Mutating a minibinder against a Flammeovirga transposase

The target is a transposase from Flammeovirga.

Target sequence: MNDDLLALFFPEGMLDFFEIEDYTNSSAELQIYLKEKDIPPVEYSHLELQKRGFHDPKTIEDFPIRGKKVKLIVKRRRWAEKDAHLKLSRDWKLVAKGTRMSEEYASFLKELARY

Starting binder sequence: MEFKEKKARFEYLVAKIKSGEASLGDLKELRSVGTELIDMFYEYWKEVGGESMSDEEKEDIRKEIQMIRIAMKEAVLEALERQ

Folding the sequences together gives this model.
């Protein structure tokens, strides 16, 4: 129930690639922790991939709500080609091209695609 | 008009959620209607072109969009706090 409700905080399609890992709600701040789903990037489907953990979390600030700061703490996954040690990550520009999206979702993807 | 009807529906859903009578389906509809309203503002902006709009008109539209986003997110938080 709470996971279904909190999912509605986000634009449609955004949680196709992320799941809500946790949240904290204090008097000063709402923090929502997002983890990239364990779904290998389709652009590397021709490769045999292994999971290689996560990048450092990226904090994306949303507009304050009822006087609280709102922060999204986003963990993106790393992948590697088996036995090659080359680290790979999902290309969020390709996700943006393939997805019907609201302006809010597009802004989120731009933050993820930055360098 | 379609915009006026959607805005009235949006406002109705916000009030229903604030009263505590809303279902999960009502929150899903609020998100859908709110997104459609925002899309209509951006379509208007694109159609008339930013070059022909005053800075004041642009800011008014940005404020309307932001108010819709805030209302949708506040409604979700109110529902969560009542759980």
């Amino acid at each position: 129930m709470n996971d279904d409700l909190l999912a509605l905080f986000f634009p449609e399609g955004m949680l196709d690639f992320f799941e809500i890992e946790d949240y904290t709600n204090s008097s000063a701040e709402l923090q929502i922790y997002l983890k990239e789903k364990d779904i290998p990037p389709v652009e590397y489907s021709h490769l045999e991939l292994q999971k290689r953990g996560f990048h450092d979390p990226k904090t994306i600030e949303d507009f304050p709500i009822r006087g609280k700061k709102v922060k999204l703490i986003v963990k993106r996954r790393r992948w590697a080609e088996k036995d090659a040690h080359l680290k790979l990550s999902r290309d969020w520009k390709l996700v943006a091209k393939g997805t019907r999206m609201s302006e809010e979702y597009a802004s989120f993807l731009k933050e993820l695609a930055r360098y | 008009m379609e915009f006026k009807e959607k805005k009235a529906r949006f406002e109705y859903l916000v009030a229903k959620i604030k009263s505590g009578e809303a279902s999960l389906g009502d929150l899903k509809e609020l998100r859908s209607v709110g997104t459609e309203l925002i899309d209509m503002f951006y379509e208007y902006w694109k159609e008339v072109g930013g070059e022909s709009m005053s800075d004041e008109e642009k800011e008014d539209i940005r404020k309307e969009i932001q108010m819709i986003r805030i209302a949708m997110k506040e409604a979700v938080l109110e529902a969560l706090e009542r759980q």

All structures and effects described here are computed by a structural model, so they are plausible predictions that no measurement has verified.

What does R31E + L80T + Q83M do to the starting binder, which is the first reference? Binder R31 touches target L8 and E12 and hydrogen-bonds to the F10 backbone. Binder L80 rests on target N2, L5 and L6, and the terminal Q83 on L5.

The combination is predicted to impair binding and is dropped. No reliable pose emerges, but a glutamate at 31 would plausibly lose the backbone bond and be repelled by target E12.

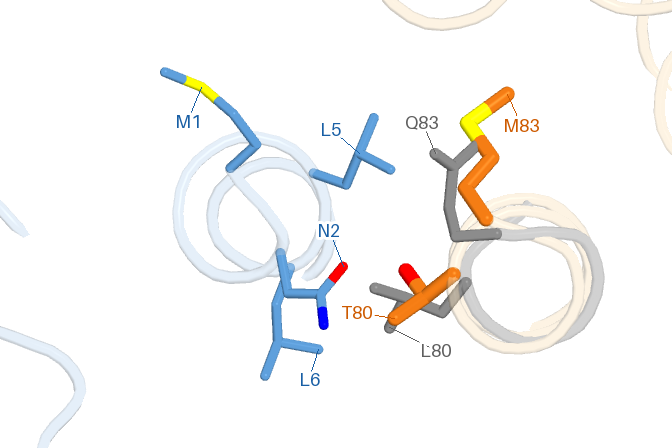
Binder mutations L80T and Q83M near target M1, N2, L5 and L6, with old side chains gray, new ones orange and target residues blue. Here and below, any dashes link polar atoms that lie close in one sampled model; only those that persist from model to model count as bonds in the text.

How does Y42N + E74Q + L80N compare? Binder Y42 lies against target E103, E74 against target I65 and R66, and L80 against the target's N-terminal helix.

The prediction is essentially unchanged, and the reference stays. Binder N42 hydrogen-bonds to E103, Q74 keeps the same neighbors, and N80 retains only target L5. Binder E81 trades its salt bridge with target R66 for a hydrogen bond to N25. Gains and losses may cancel.

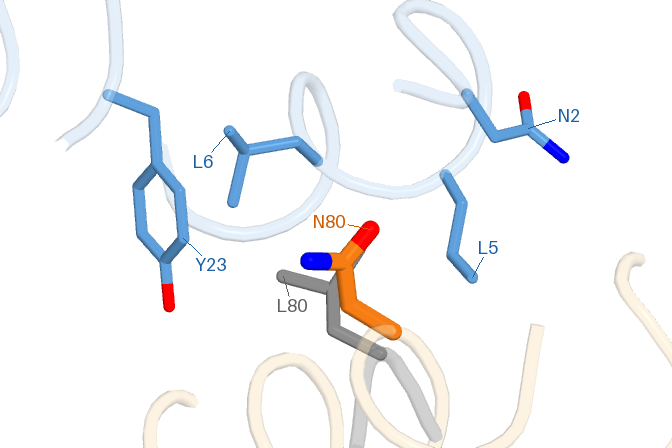
L80N beside target N2, L5, L6 and Y23.

What about R31K + E74N + L77G + E81R? Binder R31 bonds to the target F10 backbone, E74 touches target I65 and R66, L77 sits among target F9, L30 and I65, and E81 pairs with R66.

This design comes out far behind in the prediction, with no dependable pose. Glycine probably leaves the hydrophobic patch uncovered and weakens the binder's third helix, while arginine at 81 could repel target R66.

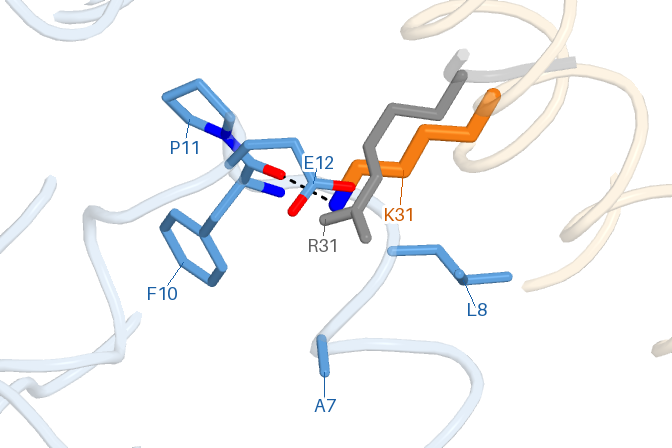
R31K with target A7, L8, F10, P11 and E12.

Does K46R alone make a difference? K46, on the binder's second helix, has no lasting contact with the target.

The mutation is predicted to improve binding, and this design becomes the reference. R46 forms a salt bridge with target E103, perhaps through arginine's longer reach. The gain comes even though binder D39 now sits near the like-charged E103 and binder L77 loses touch with target F9.

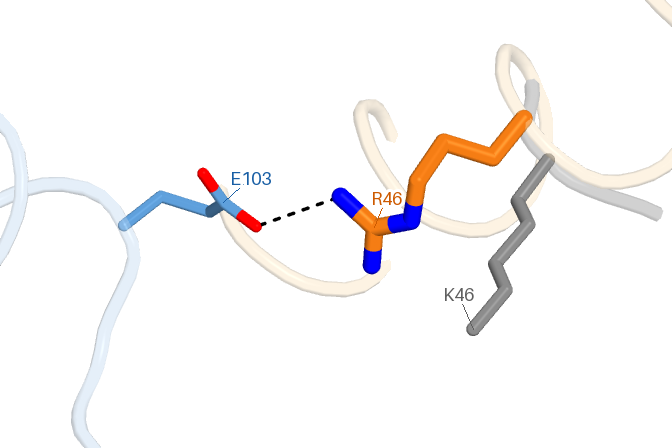
K46R and target E103.

What follows from L27V + R31K + Y42R + V76A? Binder L27 only grazes target L5 and L8, R31 contacts target L8, F10 and E12, Y42 leans on target E103, and V76 meets target L8 and F9.

The set is computed to be favorable and is carried forward. The binder shifts: V27 lies against target D4, L5 and L8, A76 against L5, L8 and F9, and K31 bonds to the target backbone at A7 and F10. Binder R42 makes little contact. Smaller side chains at 27 and 76 may let the target's N-terminal helix settle closer, though no mutation can be credited separately.

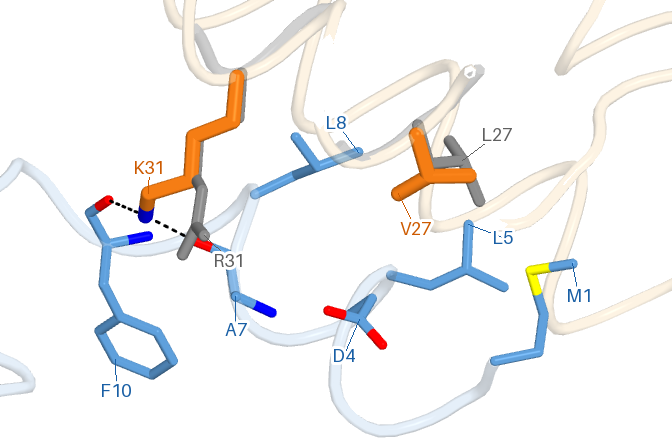
R31K and L27V near target D4, L5, A7, L8 and F10, with the old binder laid onto the new pose.

How does R42S + K73M + A76W + Q83V fare? Binder R42 brushes target S102 and E103, while K73 lies across target F9 and I65 and forms salt bridges with D62 and E104. Binder A76 faces target L5, L8 and F9, and Q83 hydrogen-bonds to target N2.

The design is predicted to be very harmful to binding, and its placement is uncertain. Tryptophan is probably too big for the space at 76, and methionine cannot replace lysine's charge pairing.

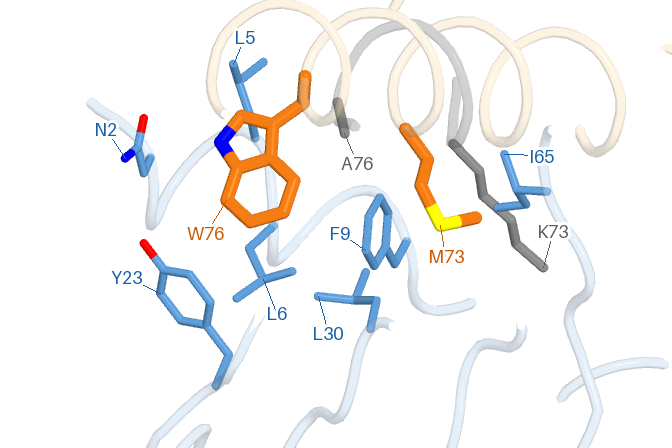
A76W and K73M among target L5, L6, F9, Y23, L30 and I65.

What happens with D39R + E74D + L77V? Binder D39 has no stable partner, E74 touches target I65 and R66, and L77 now touches target I65 and K68.

The design comes out ahead in the prediction and takes over as the reference. Binder R39 pairs with target E12, D74 pairs with target R66, and V77 adds contact with target F9. Elsewhere, binder R62 forms a salt bridge with target E103, and binder R69 bonds to the target L8 backbone. Better charge matching and a snugger fit may both contribute.

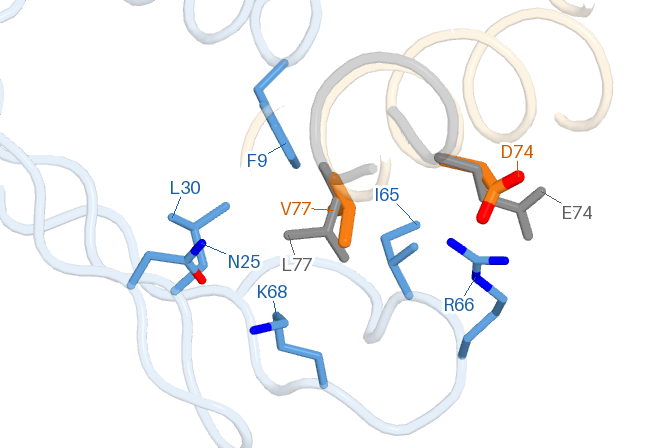
L77V and E74D with target F9, I65, R66 and K68.

Where does I17V + R39Q + K73M + V77L lead? Binder I17 scarcely reaches target L5, R39 pairs with target E12, K73 pairs with target D62 and E104, and V77 contacts target F9, I65 and K68.

It is computed to be unfavorable and is set aside. Binder V17 remains marginal, Q39 hydrogen-bonds to E12, and L77 swaps target F9 for R66. Binder M73 still covers F9 and I65 but has no salt bridges, a likely cost even though binder R69 picks up D62.

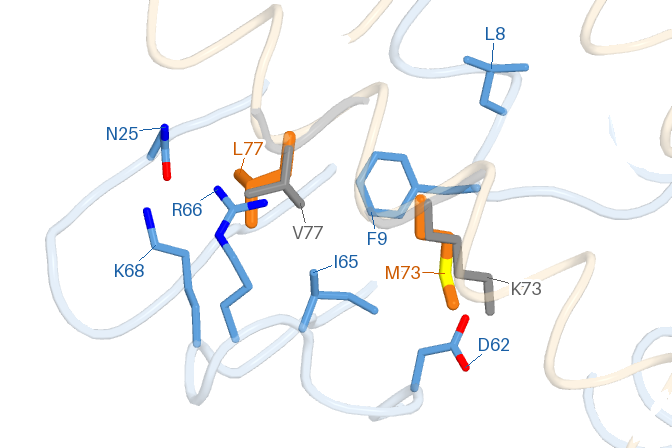
V77L and K73M near target F9, D62, I65, R66 and K68.

What is the effect of L24S? L24, at the start of the binder's second helix, rests against target M1 and D4.

The mutation is predicted to impair binding. Serine hydrogen-bonds to D4 but gives up M1, and the distant salt bridges of binder R39 and R62 disappear. Leucine's nonpolar bulk may help hold the whole binder in position.

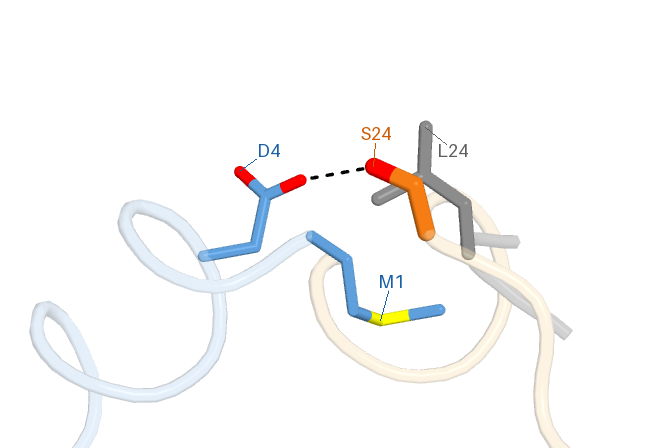
L24S beside target M1 and D4.

How does the model respond to R39K + E81D + Q83N? Binder R39 pairs with target E12, E81 with target K68, and Q83 touches target N2.

The mutations are predicted to be harmless but bring no gain, so the reference stands. Binder D81 keeps the K68 salt bridge and adds a hydrogen bond to target N25, while K39 has no steady partner and N83 hardly reaches N2. The E12 salt bridge therefore seems dispensable, or its loss is offset.

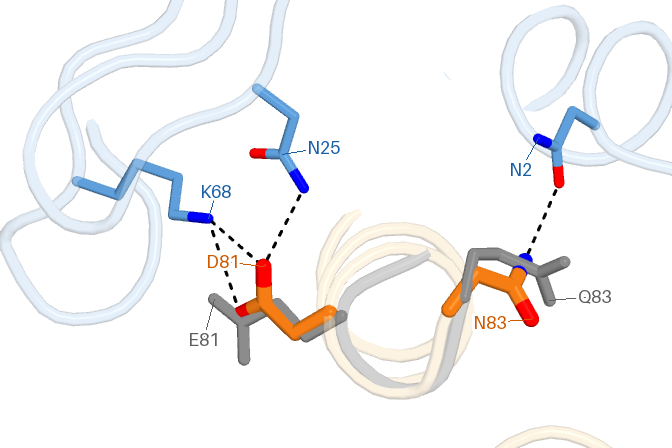
E81D and Q83N with target N2, N25 and K68.

What comes of V27W + D74L + E78F + E81L? Binder V27 fits against target D4, L5 and L8. Binder D74 and E78 pair with target R66, and E81 with target K68.

The result is computed to be strongly unfavorable, with no trustworthy pose. Hydrophobic replacements would deprive the target's basic loop of its acidic partners, and tryptophan may crowd its N-terminal helix.

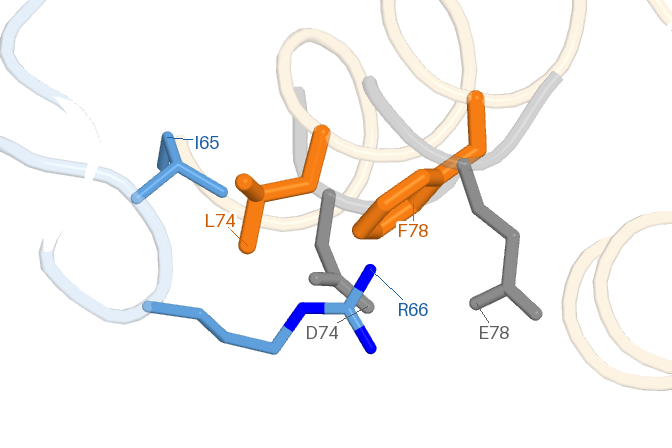
D74L and E78F near target I65 and R66, with the variant laid onto the earlier design's pose.

And R39H + R42L + A76M? Binder R39 pairs with target E12, R42 lies along target M101 and S102 and bonds to the M101 backbone, and A76 nestles among target L5, L8 and F9.

This design falls far behind in the prediction and cannot be placed with confidence. Methionine, like tryptophan, may overfill position 76, although removing the arginines could also matter.

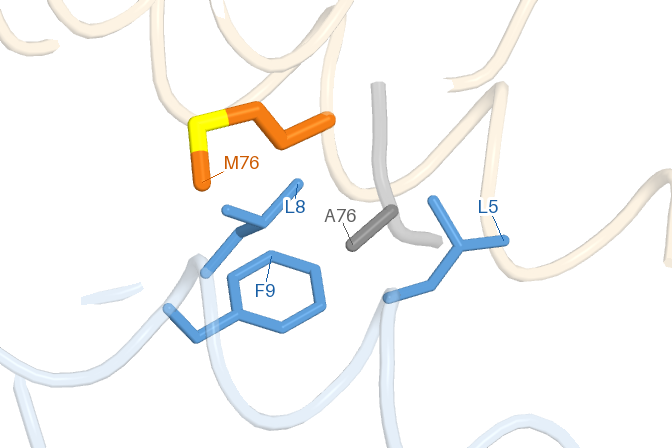
A76M facing target L5, L8 and F9.

What does V27M + R62Q + K73L change? Binder V27 contacts target D4, L5 and L8, R62 pairs with target E103, and K73 with target D62 and E104.

Binding is predicted to be greatly impaired. In a shifted pose, binder M27 touches target L5 and F9, L73 touches target F9 and V70, and Q62 has no consistent contact. Binder L24 and K28 also leave target D4. Losing positive charges opposite the target's acids probably helps unseat the binder.

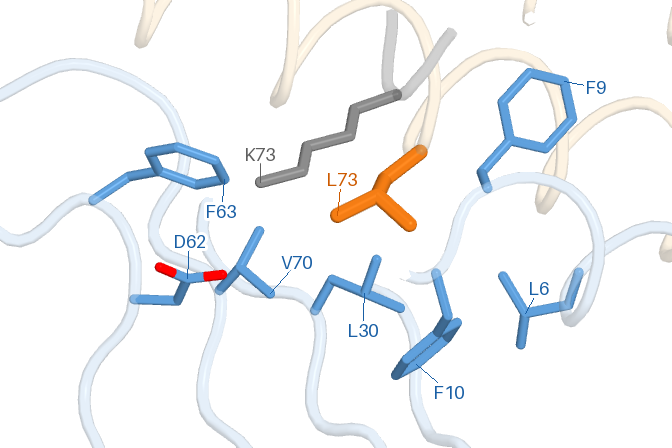
K73L among target F9, D62, F63 and V70.

How does L30K + R39D + R69Y + V77I turn out? The binder's L30 touches target L8, R39 pairs with target E12, and V77 meets target F9, I65 and K68. Binder R69 bonds to the target backbone at L8 and F9 and pairs with E104.

The combination is predicted to be very harmful, and no pose is convincing. Tyrosine could hardly reproduce arginine's bonding network, and lysine would put a charge against the nonpolar L8. The individual effects cannot be separated.

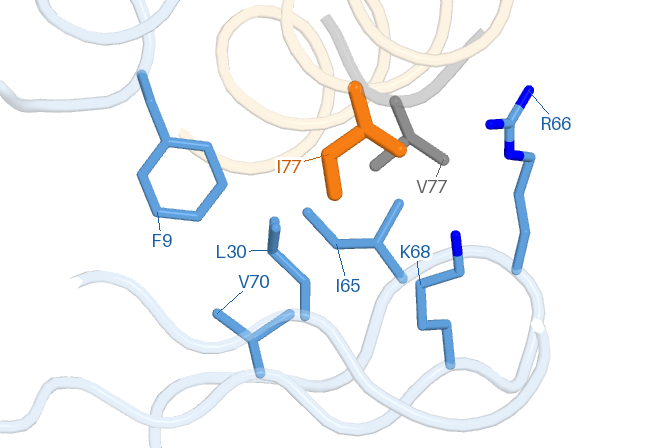
V77I with target F9, L30, I65 and K68.

What if the only mutation is L30Y? In the reference, this binder leucine lies against target L8.

It is computed to be about neutral and is not kept. Tyrosine maintains the contact, so there appears to be room for a ring. Binder V27 loses L8 and binder K31 loses its backbone bonds, while E78 gains contact with target R66. These contacts do not readily explain the even result.

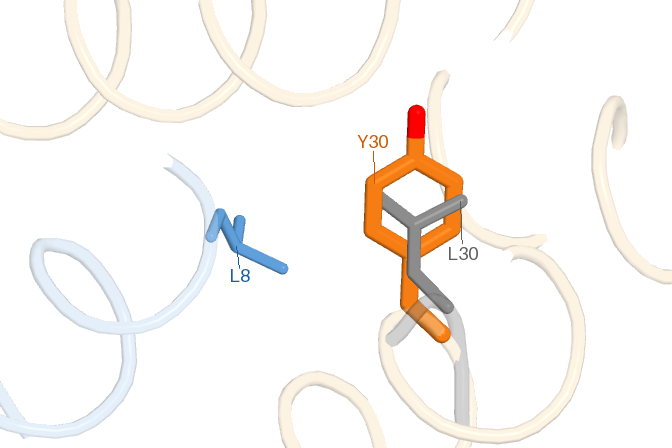
L30Y next to target L8.

How does K31G affect the complex? Binder K31 lies along target A7 and L8 and hydrogen-bonds to the backbone of A7 and F10.

The mutation is predicted to impair binding severely. Glycine only skims L8, and binder L24 and V27 lose their packing against target D4. Since the L30Y design tolerates losing the hydrogen bonds, the cost here may lie more in lost packing and glycine's poor support of a helix.

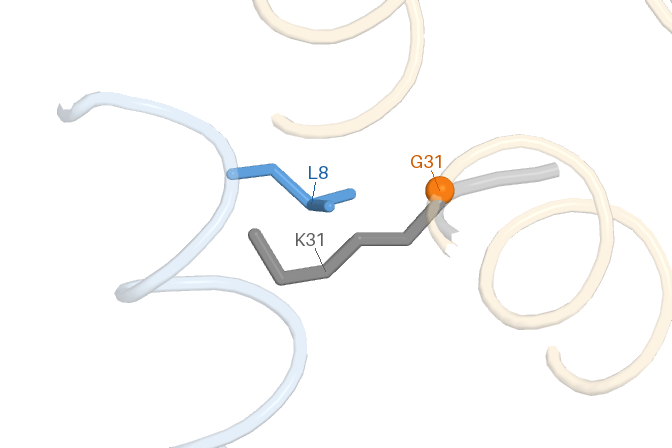
K31G near target L8, with the old binder laid onto the new pose.

What results from R69T + D74F + E81Y? Binder R69 engages target L8, F9 and E104, D74 touches target I65 and pairs with R66, and E81 pairs with target K68.

The design is computed to be highly unfavorable, leaving its contacts uncertain. Threonine is probably too short to stand in for arginine, and aromatic rings cannot form salt bridges with the basic loop.

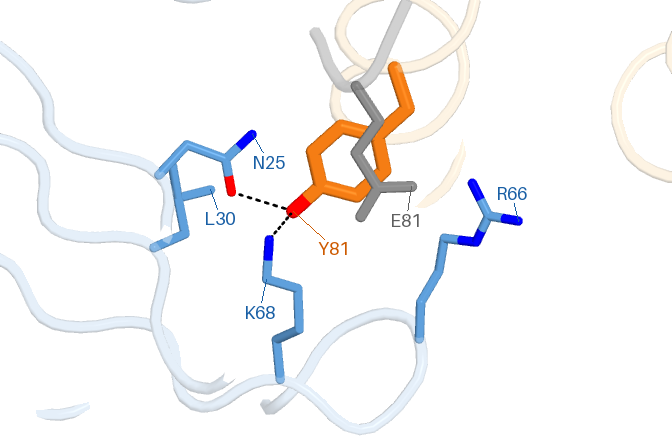
E81Y with target N25, L30, R66 and K68.

The best design overall is the one produced by D39R + E74D + L77V, which also carries K46R and L27V + R31K + Y42R + V76A. It comes out far ahead of the start in the prediction, with a confidently modelled interface.

Final binder sequence: MEFKEKKARFEYLVAKIKSGEASLGDVKELKSVGTELIRMFREYWREVGGESMSDEEKEDIRKEIQMIRIAMKDAAVEALERQ

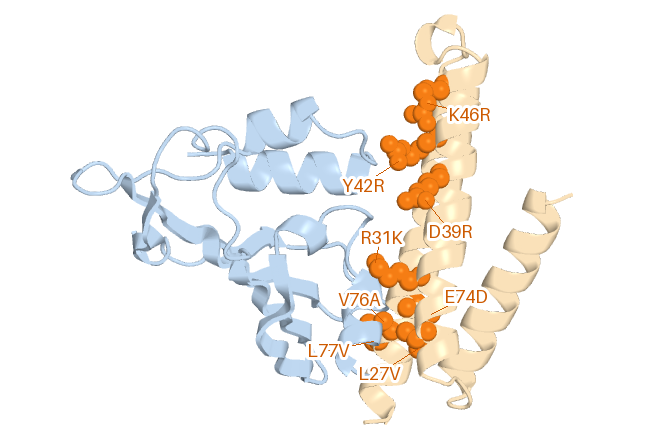
The final complex, with the target pale blue, the binder pale orange and side chains that differ from the start as orange spheres.

What, then, does this target want from a binder? The predictions favor a close nonpolar fit around target L5, L8, F9 and I65, with compact side chains at binder 27, 76 and 77, leucine at 24, and leucine or tyrosine at 30. They also favor a long, basic side chain at binder 31, lying along target L8.

Around this core, they favor matched charges: binder R62, R69 and K73 facing the target acids D62, E103 and E104, and acids at binder 74, 78 and 81 facing target R66 and K68. Arginine at binder 46 is helpful when introduced, although its salt bridge is absent from the final model.

The predictions argue against glycine at binder 31 and serine at 24, each tested alone. On the weaker evidence of combined mutations, they also discourage bulky residues at 27 and 76, uncharged residues at 69 and 73, and hydrophobic replacements for the acids facing the target's basic loop.